User: The target is an HTH araC/xylS-type domain-containing protein from Acidobacteriota.

Target sequence: MDPRVELVINYIRKNYNRKLTLAEMAETANLSRFRFSHLFKVHTGTSPERFLTGVRLEKAKHLLETEFLTVKEVMTRVGISDASYFSRRFKEANGVTPGKCRRVSQKQ

Starting nanobody, numbered sequentially rather than by an antibody scheme: QVQLQESGGGLVQPGGSLRLSCAASGDTSGILLKGWYRQSPGKQRELVATILLAGDTNHVYSVKGRFTISRENAKNAWYLQMNSLKPEDTGVYYCHAIWFDGPISWGQGTQVTVSS

Backbone model:
Amino acid sequence: MDPRVELVINYIRKNYNRKLTLAEMAETANLSRFRFSHLFKVHTGTSPERFLTGVRLEKAKHLLETEFLTVKEVMTRVGISDASYFSRRFKEANGVTPGKCRRVSQKQ
Amino acid sequence: QVQLQESGGGLVQPGGSLRLSCAASGDTSGILLKGWYRQSPGKQRELVATILLAGDTNHVYSVKGRFTISRENAKNAWYLQMNSLKPEDTGVYYCHAIWFDGPISWGQGTQVTVSS
């Protein structure tokens, strides 16, 4: 894997919980946004933005399973502001809504 | 620690099919991206296909329509169905995962040989 792609993957892992723009990610790789997006896609098969969403969703699932937090509190902690987007993407990834995931995990 | 183990490689005639499997063991929470890469003799390891946490798939142009990545989350496994195999598909195939919290993971590789 290109070292610049690996560098940005690690940057996303450390900074997912705040606003993180394509421009900032590309600057970390010392590339233009277009060249960075292309290089990232070649090495990962996905866009930087979709990868960032994936990082946020996985952390969100972990928080819902291990902490007594509301869905809104979890969204804030993982840096997602759009509740409809979060619910849809979370369900696509996990098969259940964030609210159902929270309820099932708390019964266990 | 998570370990990845490939299976399903072998020798096959042109036009044949193989199904590669990757099994993840240990603590499998936090997989962000699952994939398959290949390395032909004398070449660098290259992407073949990926599947994201949300289920989106991507296949490189040279295998699109012939190879299909899939997953079984309950088994912590993902697969590469390879149809219409060509001699150009010969190489070592590696399963690959990117974790939320840990190193990028690679399997040890499985040989695929497409020849008469």

Expert: The structures and binding outcomes discussed here are all computed, not measured.

User: The first trial pairs L33A with I104F. The binder's L33 rests against the target's T44 and F51, and its I104 against E6. What happens?

Expert: The pair ranks worse, so the parent sequence, the best design so far, stays. F104 reaches the target's E6, I9 and R13, but A33 has no steady contact, and the binder's L53 leaves E58. Shortening L33 may cost more than the ring adds, though neither swap is tested alone.

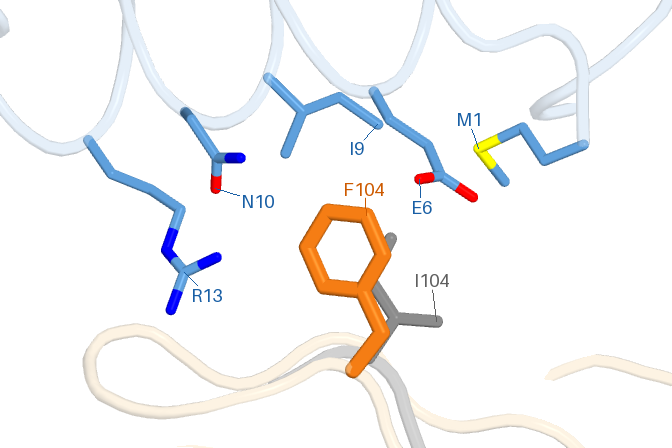
I104F beside the target's E6, I9 and R13, with the old side chain gray, the new one orange and target residues blue. These views use one predicted model apiece and draw its polar contacts as dashes; the discussion ignores those that don't recur across predictions.

User: What about D101E in CDR3, where the aspartate has no steady target contact?

Expert: It is predicted to be neutral and is not kept. The longer glutamate finds no lasting partner either, which probably explains the result.

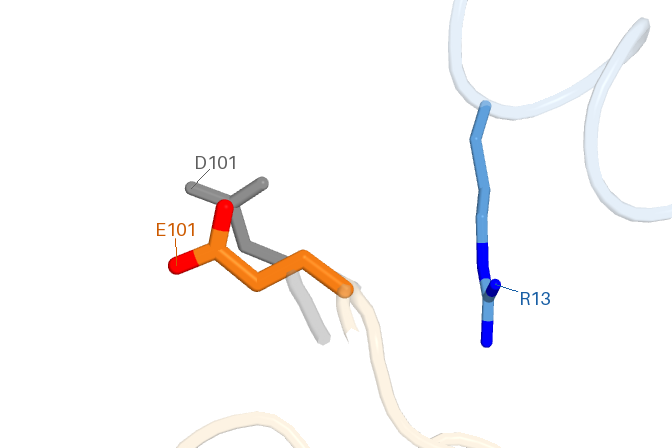
D101E with the target's R13.

User: In CDR2, T50 hydrogen-bonds to the backbone of the target's T44, and D56 forms salt bridges with R50 and R89. How do T50I and D56V fare?

Expert: They bring a large predicted loss. I50 lies against T44 and G45, V56 only grazes R50, and the binder's L32 and L33 lose contact with F51 and T44 respectively. Its N58 gains a hydrogen bond to the G45 backbone, but neither new side chain can replace the polar bonds removed, a plausible cause.

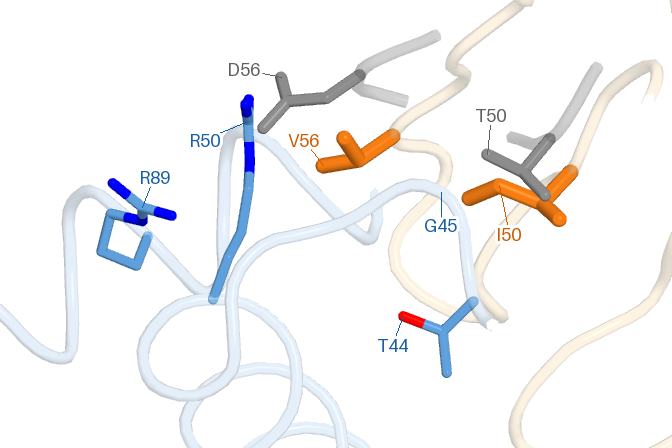
T50I and D56V with the target's T44, G45, R50 and R89.

User: The binder's G30 makes a backbone hydrogen bond to the target's E58, while F100 touches Y16, V55, E58 and K59. What do G30Y and F100I do?

Expert: The ranking hardly moves, and the parent sequence stands. Y30 leans on E58 without the hydrogen bond, and I100 retains only E58 and K59. The binder's D101 gains a salt bridge to K59 while D56 loses its bridge to R89, so gains and losses may cancel.

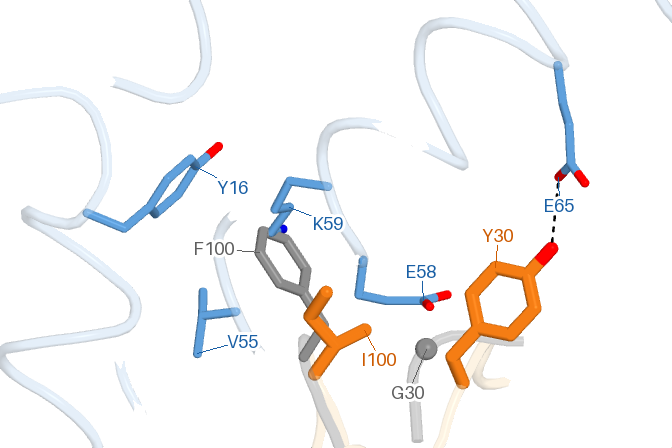
F100I and G30Y with the target's Y16, V55, E58 and K59.

User: And L32F with L33D in CDR1? L32 sits against the target's F51, V55 and E58, and L33 against T44 and F51.

Expert: Predicted binding is far weaker. The nanobody cannot be placed reliably, so new contacts are unknown. A bulky ring might crowd this largely hydrophobic patch, and burying a charge there is likely costly, but the two effects cannot be separated.

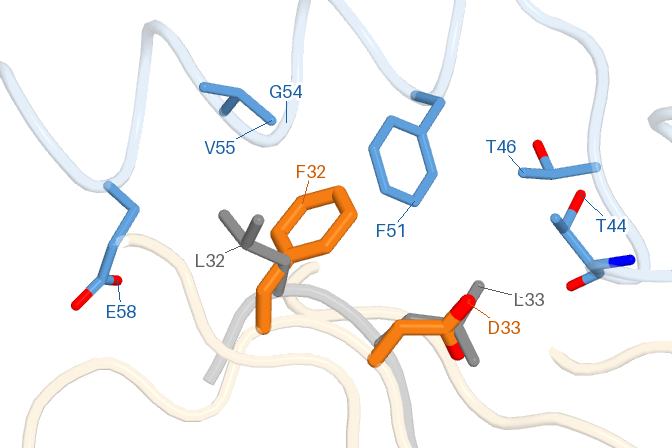
L32F and L33D with the target's T44, F51, V55 and E58.

User: What if D56T alone replaces the aspartate that pairs with the target's R50 and R89?

Expert: Predicted binding is essentially unchanged, and the swap is left behind. T56 just brushes R50, which the binder's L52 now touches. The salt bridges seem dispensable, casting suspicion on T50I in the earlier pair, although valine at 56 may behave differently from threonine.

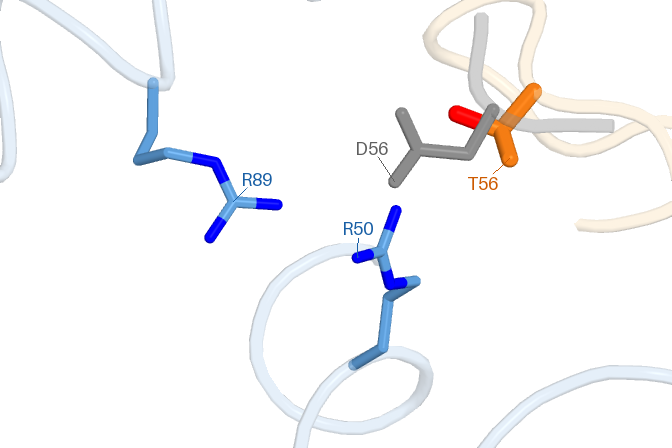
D56T with the target's R50 and R89.

User: Next are I31L and F100L. I31 has no steady contact, and F100 lies against the target's Y16, V55, E58 and K59.

Expert: This is a predicted gain, and both swaps enter the parent sequence. L31 grazes E58. L100 gives up Y16, keeps V55, E58 and K59, and adds a backbone hydrogen bond to R13. A smaller side chain may let CDR3 settle more comfortably, though I31L could also contribute.

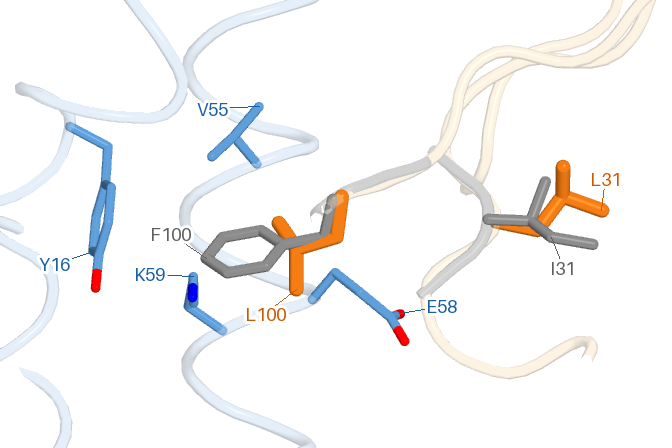
F100L and I31L with the target's Y16, V55, E58 and K59.

User: In this parent sequence, L53 touches the target's A93, and G102 hydrogen-bonds through its backbone to R13. How about L53E with G102R?

Expert: Together they rank about level, so neither is adopted. E53 makes only slight contact with A93, while R102 preserves the bond to R13. That bond uses the main chain, which may be why a much larger side chain is tolerated.

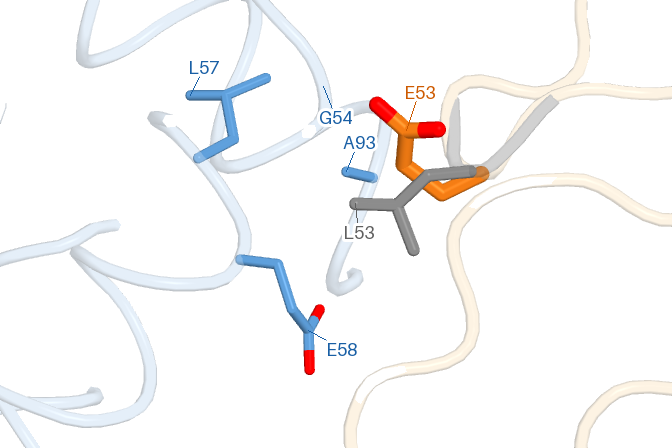
L53E with the target's G54, L57, E58 and A93.

User: What does G30A do alone, given the glycine's backbone bond to the target's E58?

Expert: It is predicted to weaken binding. A30 touches E58 without the hydrogen bond, and the loss comes despite new contacts from the binder's T50 to T44 and D101 to K59. Glycine may allow a favorable loop shape, but tyrosine was tolerated alongside F100I, so it is not a strict requirement.

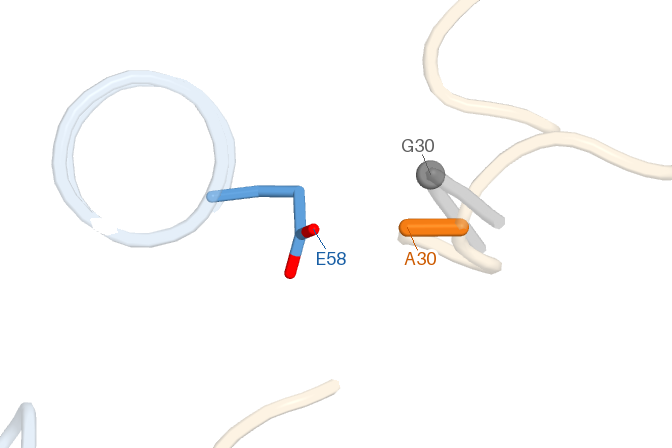
G30A with the target's E58.

User: Then G30L with A54L? G30 again has its bond to E58, and the binder's A54 nestles against the target's E92 and A93.

Expert: The combination is predicted to be deleterious. L30 touches E58 and H62 without the hydrogen bond, and L54 keeps only A93. Some contacts form elsewhere, including the binder's L33 with F51, but L100 comes away from V55 and E58. The added bulk may shift the loops, with either swap possibly responsible.

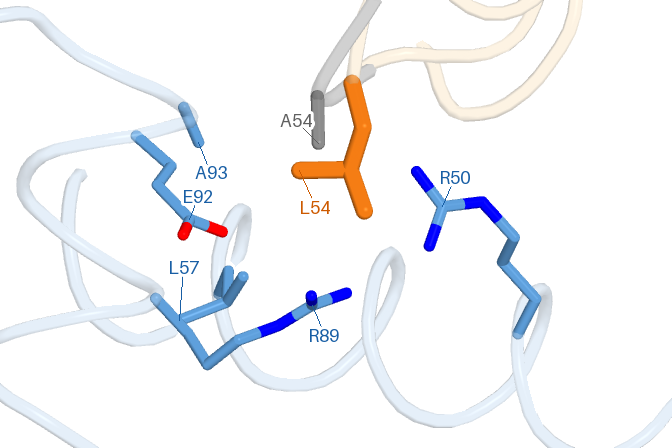
A54L with the target's L57, E92 and A93.

User: L100 touches the target's V55, E58 and K59, with its backbone bonded to R13. Does L100I matter?

Expert: The prediction is neutral, and leucine stays. I100 reproduces all those contacts, suggesting that either branched hydrophobic side chain fits in this setting.

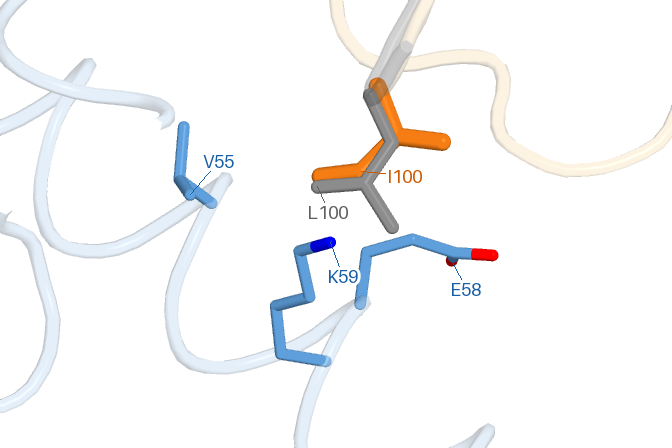
L100I with the target's V55, E58 and K59.

User: Consider L53F and W99F. L53 rests on the target's A93, and W99 makes a backbone hydrogen bond to R13.

Expert: Predicted binding is stronger, and both are carried forward. F53 spreads across the target's G54, L57 and A93, F99 keeps the bond to R13, and the binder's L33 regains F51. A flat ring plausibly suits a surface made of small and nonpolar residues, but W99F may share the credit.

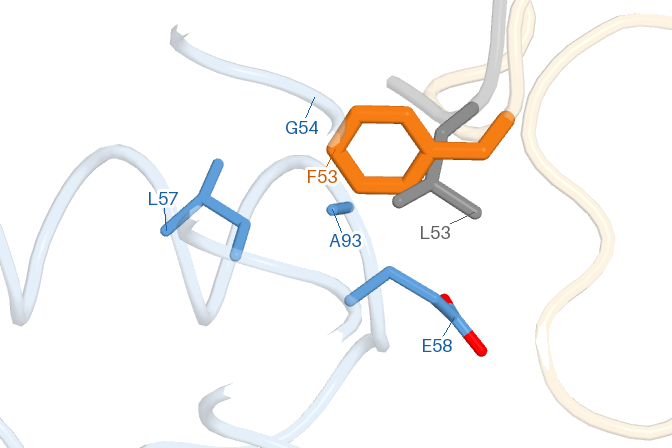
L53F with the target's G54, L57, E58 and A93.

User: What follows from L31N and T50L? L31 only skims the target's E58, while T50 hydrogen-bonds to the T44 backbone.

Expert: The design ranks far worse. N31 still skims E58, and L50 touches T44 but cannot make the hydrogen bond. The binder also loses the G30 bond to E58, the L33 contact with F51 and the L100 contact with V55. Both pairs with a hydrophobic residue at 50 fare badly, hinting that it needs a polar group, though each includes another swap.

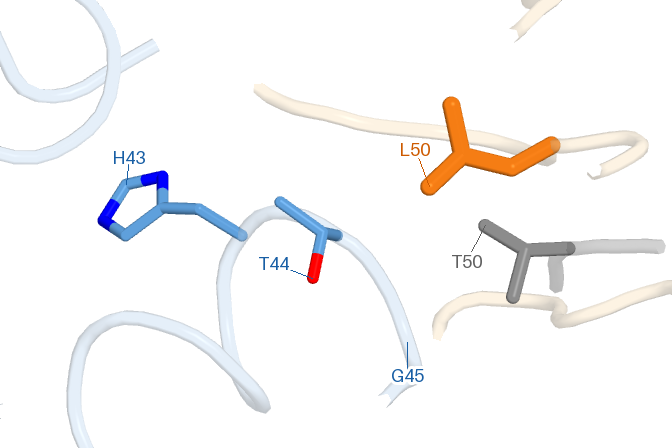
T50L with the target's H43, T44 and G45.

User: And T50N with D101Q? T50 has that same bond to T44, and D101 now lightly touches the target's R13.

Expert: There is no clear predicted change, so the parent sequence holds. N50 keeps the bond to the T44 backbone, and Q101 stays marginal at R13. The binder's G30 bond to E58 goes, as do the contacts of L52 with R50 and F53 with A93. Holding level anyway supports the idea that hydrogen bonding at 50 matters more than threonine itself.

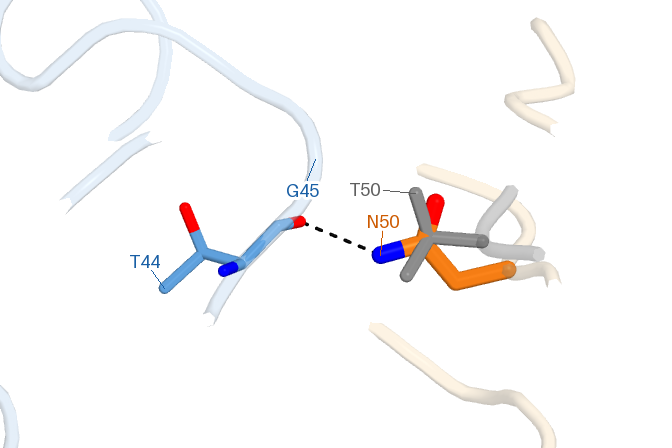
T50N with the target's T44 and G45.

User: F53 covers the target's G54, L57 and A93, and L100 meets V55, E58 and K59 while bonding to R13. What about F53R with L100F?

Expert: The result is a predicted loss. R53 trades its packing for a salt bridge to E58 and a hydrogen bond to N94, but sits near the like-charged K61. F100 keeps the leucine's contacts and adds Y16, while the binder's L33 loses F51. Lost packing and repulsion could explain this, as could undoing F100L.

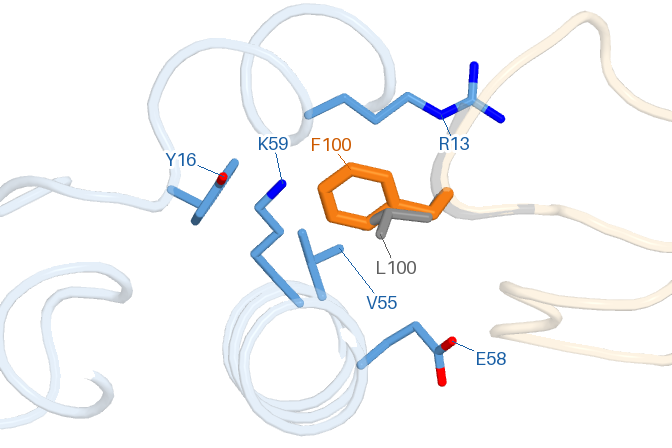
L100F with the target's R13, Y16, V55, E58 and K59.

User: How does H96I fare, at the base of CDR3, where the histidine scarcely reaches the target's M1?

Expert: It ranks better and joins the parent sequence. I96 is just as marginal at M1, so its own contacts don't explain the gain. The binder's L32 picks up G54 and framework residue L47 meets T44, while L33 loses F51, suggesting an indirect change in how the nanobody sits.

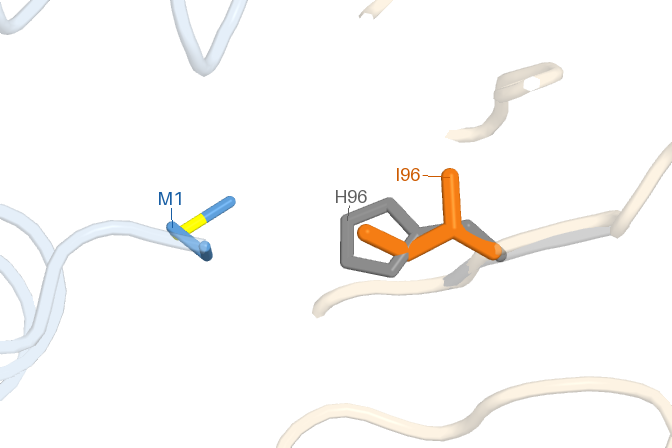
H96I with the target's M1.

User: Which design is best overall, and what does this target want?

Expert: The best carries I31L, L53F, H96I, W99F and F100L. It ranks far better than the start, with a confidently predicted interface.

Its sequence: QVQLQESGGGLVQPGGSLRLSCAASGDTSGLLLKGWYRQSPGKQRELVATILFAGDTNHVYSVKGRFTISRENAKNAWYLQMNSLKPEDTGVYYCIAIFLDGPISWGQGTQVTVSS

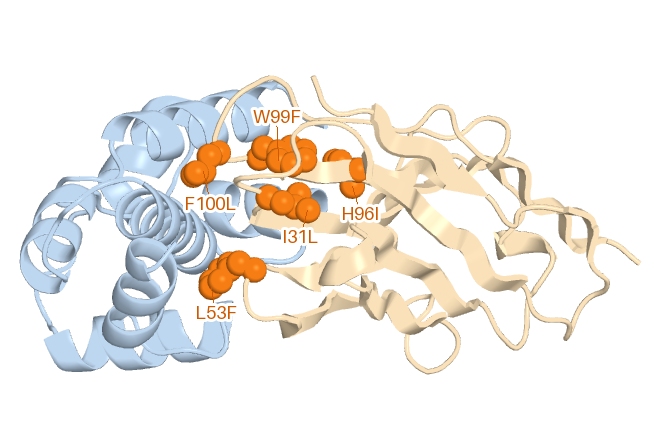
The final complex, with the target pale blue, the binder pale orange and side chains that differ from the start as orange spheres.

The predictions favor hydrophobic cover over the target's F51, G54, V55 and L57 and its neighboring T44 and I9. On the binder, that means leucines at 32 and 33, isoleucine at 98, phenylalanine at 53, and leucine or isoleucine at 100. Isoleucine is also preferred to histidine at 96. Several of these preferences rest on paired swaps, and I98 is never varied.

Around that patch, they favor a small hydrogen-bonding side chain at 50, threonine or asparagine, for the target's T44 backbone, and glycine at 30 facing E58. The binder's Y37 bonds to the H43 backbone, and the main chain at 99, 100 and 102 holds R13. Charge at 56 and 101 appears optional.

The predictions argue against alanine at 30 and, less directly, against hydrophobic residues at 50, shrinking or charging 33, extra bulk at 32 or 54, and arginine at 53 near the target's K61.